Mutations in a minibinder against an integration host factor-like protein

The starting design is a helical minibinder of 91 residues that sits against a target surface rich in arginine and lysine. The target is the integration host factor-like helix-two turn-helix domain-containing protein of an Actinomycetota bacterium, or possibly one domain of it. All structures and outcomes here are computed predictions, untested by experiment.

Target sequence: MGAPPHLSLEERRAALAKAAHSRKLRAEFKAEVKAGKKHWLDAFSSETDAIRKMRVKELLQSLPGIGEVRAMSLLERAGISHSRRIQGVGKSQYESLLRILKEDA

Starting binder sequence: DASAEIRMLRENAAGRSRRQLADGLVDYDDYTNPGLTRAELAEIRRRYGGMSMRQLRRVLEQRAEDLLQAGLSPDERRELRRILRRIRRQL

Predicted complex (target, then binder):
């Protein structure tokens, strides 16, 4: 059986707790977007590491009526890689996404 | 909601080269532990880059087992168990 290669038990427990916390932060943010309490564009000004490292595709899929296929189509039309993270998206790029979403509405 | 983690684990379990698996595990650790610094990620990348395919699959197994301890929906738990069985067959 292969042991975890680089972490002590204590370090592993801390990593698991951080992972659980980041999932909670991401879920709360996506729920707030879905409920209309936050605009999805708020993700792009976030100072929260969990949000900054979230995939743009994941964010788009939190919007009503947008599944994986449509999220990928939106990213392609905006010229944004399917694996792009929130932190790697510039203003012109998220403004393009907004424009495209408005055109599809 | 662990759908992103489950998708990443599924991709890492599916017919990847050693290099692809190493890179995918770095990406997974970066996603799940977003406070990792650039220096910490570089060390993780170096470490995984030096591992054999079997060693990398052991890491992947551990990550799937770790996620199984989270509060998953029944559907998420079922999918993760399928992924874990796939990983174990590759070992």
């Amino acid at each position: 059986m292969g042991a975890p290669p680089h972490l002590s038990l204590e370090e592993r427990r801390a990593a698991l707790a951080k992972a659980a916390h980041s999932r909670k932060l991401r879920a709360e943010f996506k729920a707030e977007v879905k409920a209309g309490k936050k605009h999805w564009l708020d993700a792009f000004s976030s100072e929260t590491d969990a949000i900054r490292k979230m995939r743009v595709k994941e964010l788009l899929q939190s919007l009503p009526g947008i599944g994986e296929v449509r999220a990928m189509s939106l990213l392609e039309r905006a010229g944004i890689s399917h694996s792009r993270r929130i932190q790697g998206v510039g203003k012109s790029q998220y403004e393009s996404l907004l424009r495209i979403l408005k055109e599809d509405a | 909601d662990a759908s992103a983690e489950i998708r990443m684990l599924r991709e890492n379990a599916a017919g990847r080269s050693r290099r692809q698996l190493a890179d995918g595990l770095v990406d997974y650790d970066d996603y799940t532990n977003p406070g990792l610094t650039r220096a910490e990620l570089a060390e993780i990348r170096r470490r995984y880059g030096g591992m054999s395919m079997r060693q990398l699959r052991r890491v992947l197994e551990q990550r799937a087992e770790d996620l199984l301890q989270a509060g998953l929906s029944p559907d998420e738990r079922r999918e993760l168990r399928r992924i874990l069985r796939r990983i174990r067959r590759q070992l």

The binder's first helix pairs Asp1 with target Lys30 and Glu5 with target Arg23. On its second helix, Asp27 forms salt bridges with target Arg55 and Arg85, Asp30 does so with target Lys53 and Arg85, and Tyr31 lies against target Arg26. Pro34 nestles into the target from the following loop, and Asp66 on the fourth helix pairs with target Arg12. Each mutation is made in the working design, the best binder so far, and judged against it.

Q: How does methionine 8 to phenylalanine compare with the working design?

A: It probably underperforms by a wide margin. Met8, on the first helix, only grazes target Arg55, yet with phenylalanine the binder cannot be placed reliably. A rigid ring may not fit where the slimmer methionine does.

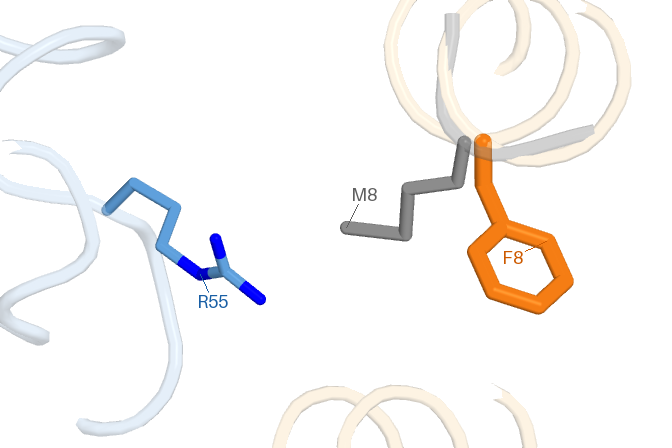
Methionine 8 to phenylalanine is overlaid on the earlier pose near target Arg55, with the old side chain gray, the new one orange and target residues blue. Each close-up shows one of several predicted models, with close polar atoms joined by dashes; the text follows the consensus of the predictions, so the two can differ.

Q: Where does leucine 80 to alanine stand relative to the working design?

A: It is predicted to fall behind. Neither residue makes lasting contact with the target from the fifth helix, although binder Asn33 loses its contact with target Lys18. The effect seems indirect, perhaps through looser packing within the binder.

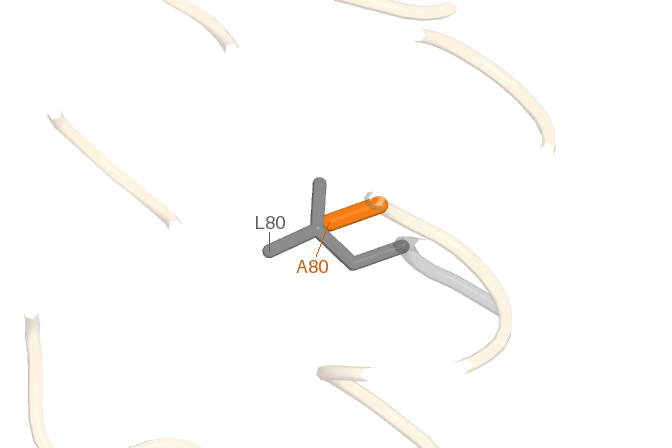
Leucine 80 to alanine is shown with no target residue nearby.

Q: Should leucine 67 to glutamate be expected to boost binding?

A: No, expect a steep decline. Leu67, on the fourth helix, brushes target Arg23. Glutamate could in principle pair with that arginine, but no dependable complex emerges, suggesting that leucine's nonpolar character matters more here.

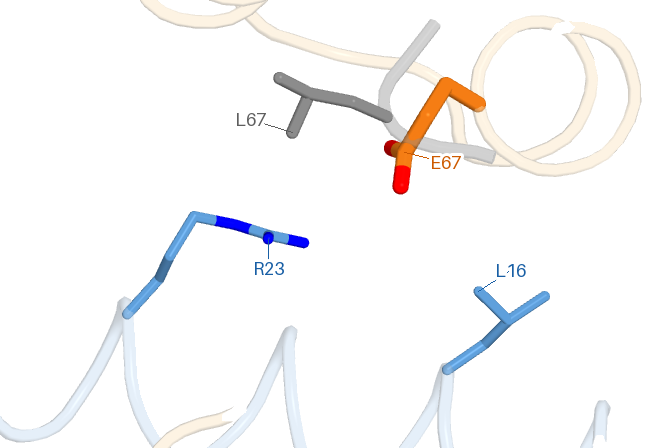
Leucine 67 to glutamate is overlaid on the earlier pose beside target Leu16 and Arg23.

Q: Does aspartate 66 to threonine raise, lower or preserve binding?

A: It greatly lowers predicted binding. Asp66 forms a salt bridge with target Arg12 and rests against target Leu16, whereas threonine leaves the binder's placement uncertain. A neutral side chain cannot keep the charge pair, which likely anchors the fourth helix.

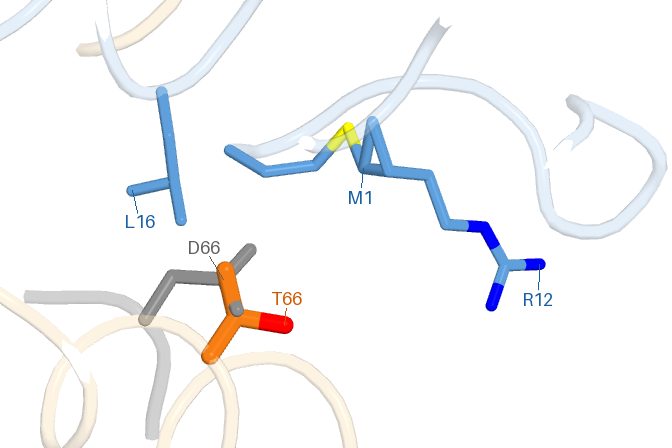
Aspartate 66 to threonine appears with target Met1, Arg12 and Leu16.

Q: How does alanine 70 to lysine affect the binder?

A: It probably performs far worse than the working design. Ala70 sits in a loop, just within reach of target Arg23, and the lysine design finds no convincing fit. A long, positive side chain may crowd or repel that arginine.

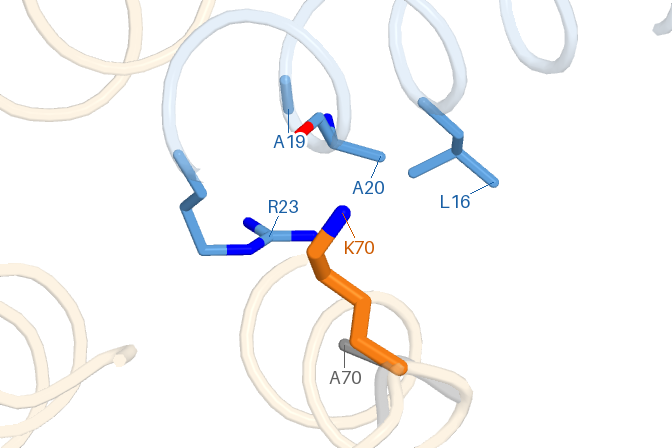
Alanine 70 to lysine is overlaid on the earlier pose near target Leu16, Ala19, Ala20 and Arg23.

Q: Where does asparagine 33 to valine stand?

A: It is predicted to trail the working design. Loop residue Asn33 lies against target Lys18, while valine meets target Met1 instead and the binder shifts. Binder Thr32 loses its backbone hydrogen bond to target Ser22, and binder Pre-existing packing from Pro34 onto target Ser22 and Ala50 disappears. New bonds to target Arg26 and Lys53 apparently do not make up for the disturbed loop.

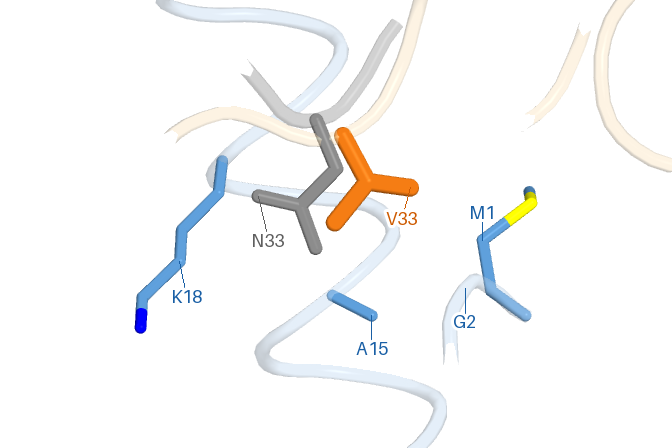
Asparagine 33 to valine appears with target Met1, Gly2, Ala15 and Lys18.

Q: Should glutamate 5 to aspartate be expected to boost binding?

A: Yes, a boost is likely, and the mutation joins the working design. The shorter acid keeps both the packing and the salt bridge with target Arg23. Binder Glu11 gains a salt bridge to target Arg55, and binder Tyr31 a hydrogen bond to target Arg26, while binder Asn33 and Met51 let go of target Lys18 and Pro5, respectively. The shorter reach may let the first helix settle more favorably.

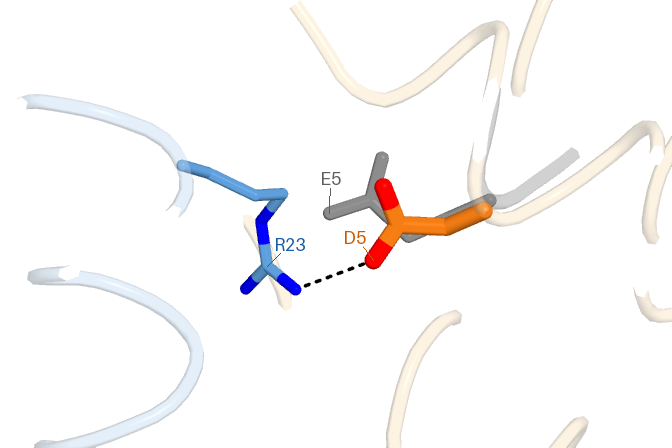
Glutamate 5 to aspartate is shown beside target Arg23.

Q: Does proline 34 to leucine raise, lower or preserve binding?

A: It sharply lowers modelled binding. Pro34 fits against target Ser22, Asp49 and Ala50, with a backbone hydrogen bond to target Lys53. Leucine yields no reliable arrangement, perhaps because proline's compact ring both shapes the loop and suits the space.

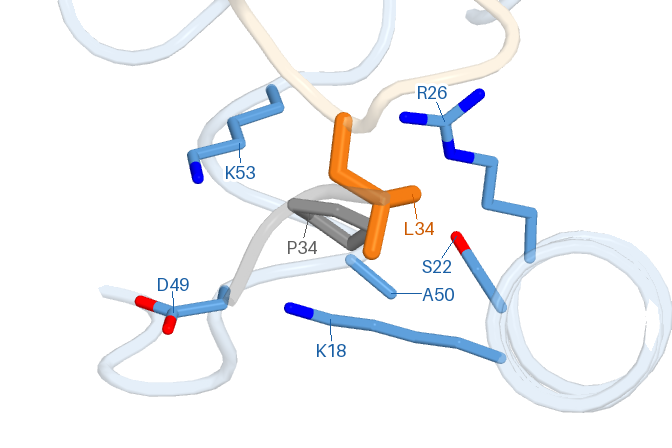
Proline 34 to leucine appears among target Lys18, Ser22, Arg26, Asp49, Ala50 and Lys53.

Q: How does glutamine 20 to glutamate compare with the working design?

A: It probably matches it, and is not kept. Neither side chain steadily engages the target from this spot on the second helix, so the added charge seems to have no partner.

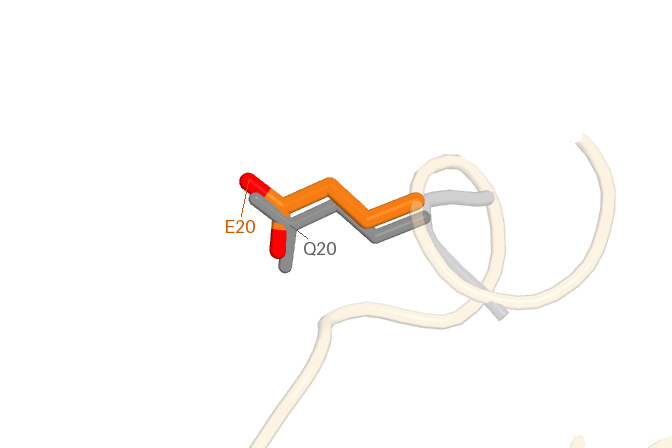
Glutamine 20 to glutamate is shown with no target residue in range.

Q: Where does aspartate 30 to glutamine stand?

A: It is computed to lie far behind the working design. Asp30 rests against target Lys53 and forms salt bridges with it and target Arg85. With glutamine, the complex is poorly defined. A longer, neutral amide presumably cannot replace an acid between two positive groups.

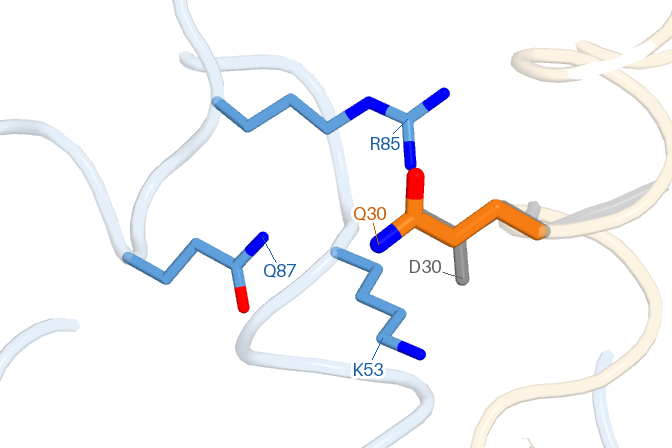
Aspartate 30 to glutamine is overlaid on the earlier pose near target Lys53, Arg85 and Gln87.

Q: Should alanine 4 to glycine be expected to boost binding?

A: Yes, a gain is predicted, and the working design now carries Gly4 alongside Asp5. Ala4 presses against target Glu58, which glycine only skims, and binder Asp5 adds a salt bridge to target Arg26. Glycine usually destabilizes helices, but losing the methyl group may give this one room to sit better.

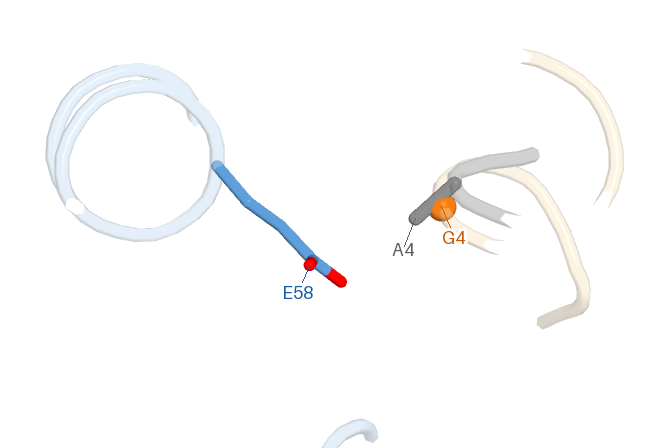
Alanine 4 to glycine is shown beside target Glu58.

Q: Does isoleucine 44 to methionine raise, lower or preserve binding?

A: It roughly preserves predicted binding and is not adopted. Neither residue holds a target contact from the third helix. Binder Asn33 regains target Lys18, and the backbone hydrogen bond of binder Pro34 moves from target Lys53 to Lys18, apparently an even trade.

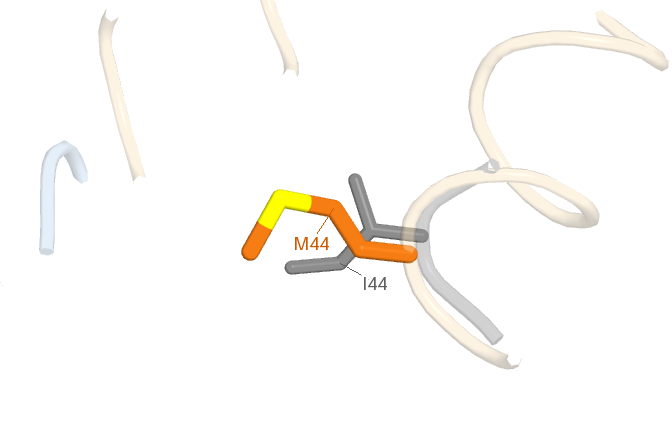
Isoleucine 44 to methionine is shown with no target residue close by.

Q: How does proline 34 to leucine fare now that Gly4 is present?

A: It probably underperforms the working design badly, as before. Proline touches target Ser22, Asp49, Ala50 and Lys53, while leucine again leaves no trustworthy placement. The change in the first helix does not seem to relax this loop's requirements.

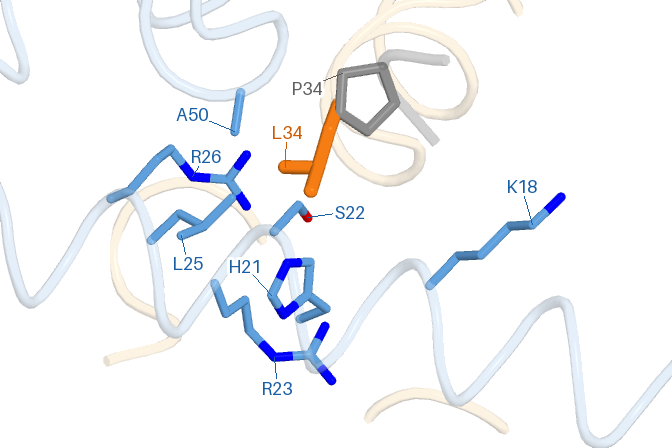
Proline 34 to leucine is overlaid on the earlier pose near target residues including Lys18, Ser22, Arg26 and Ala50.

Q: Where does glutamine 20 to glutamate stand with Gly4 present?

A: It is predicted to be about level with the working design, which stays unchanged. Both residues again lack a lasting target contact, suggesting that extra negative charge alone does little.

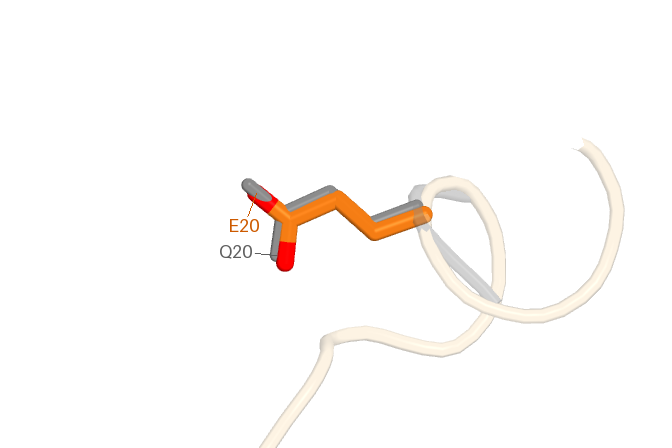
Glutamine 20 to glutamate appears without any neighboring target residue.

Q: Should glutamate 11 to arginine be expected to boost binding?

A: No, expect a large decline. Glu11 pairs with target Arg55, and reversing its charge leaves the binder without a clear docking position. Attraction has plausibly become repulsion.

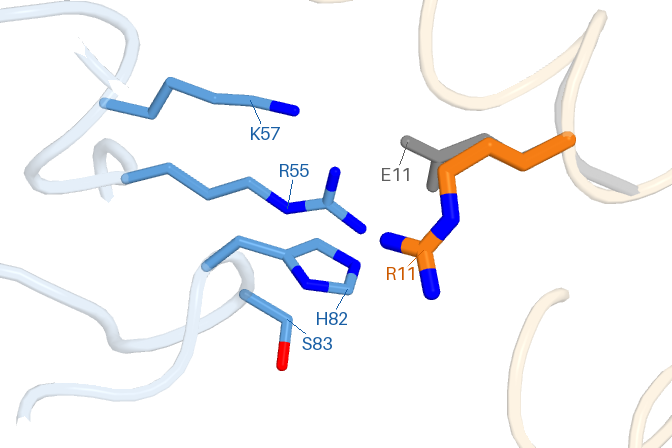
Glutamate 11 to arginine is overlaid on the earlier pose near target Arg55, Lys57, His82 and Ser83.

Q: Does methionine 8 to arginine raise, lower or preserve binding?

A: It lowers predicted binding severely. Met8 now lies against target Arg55, and arginine gives no credible complex. Like charges may repel, but neutral phenylalanine also fares badly, so methionine's size and flexible, nonpolar chain probably matter too.

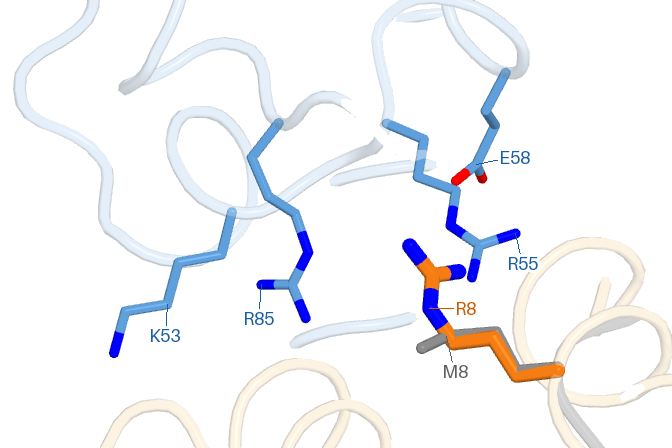
Methionine 8 to arginine is overlaid on the earlier pose near target Lys53, Arg55, Glu58 and Arg85.

The best design overall combines glutamate 5 to aspartate with alanine 4 to glycine. It is predicted to be far better than the start, and its interface is modelled with confidence.

Final binder sequence: DASGDIRMLRENAAGRSRRQLADGLVDYDDYTNPGLTRAELAEIRRRYGGMSMRQLRRVLEQRAEDLLQAGLSPDERRELRRILRRIRRQL

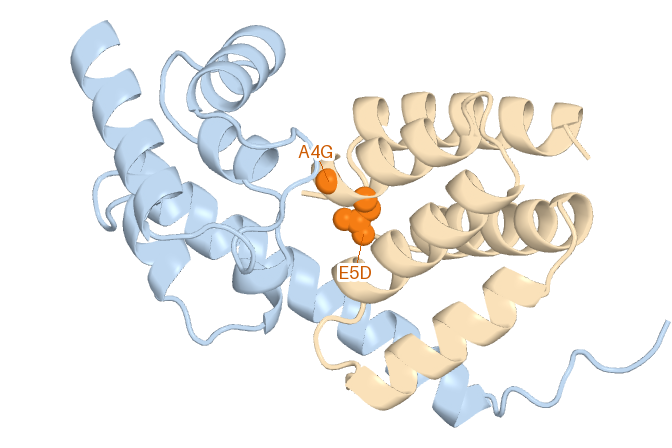
The final complex shows the target in pale blue and the binder in pale orange, with orange spheres marking the changes at binder positions 4 and 5.

Against this target, the predictions favor acids placed directly opposite positive side chains: binder Asp5 at target Arg23 and Arg26, binder Glu11 at target Arg55, binder Asp30 at target Lys53 and Arg85, and binder Asp66 at target Arg12. Around them, the binder does best with tiny Gly4, flexible Met8, polar Asn33, compact Pro34 and nonpolar Leu67. Binder Asp1, Arg7, Asp27, Tyr31 and Thr32 also contact the target, though no mutation tests them.

The predictions argue against neutralizing binder positions 30 and 66, putting positive charge at 8, 11 or 70, adding bulk at 8 or 34, and placing an acid at 67. Away from the interface, binder positions 20 and 44 tolerate conservative changes without gain, while Leu80 is better kept than trimmed.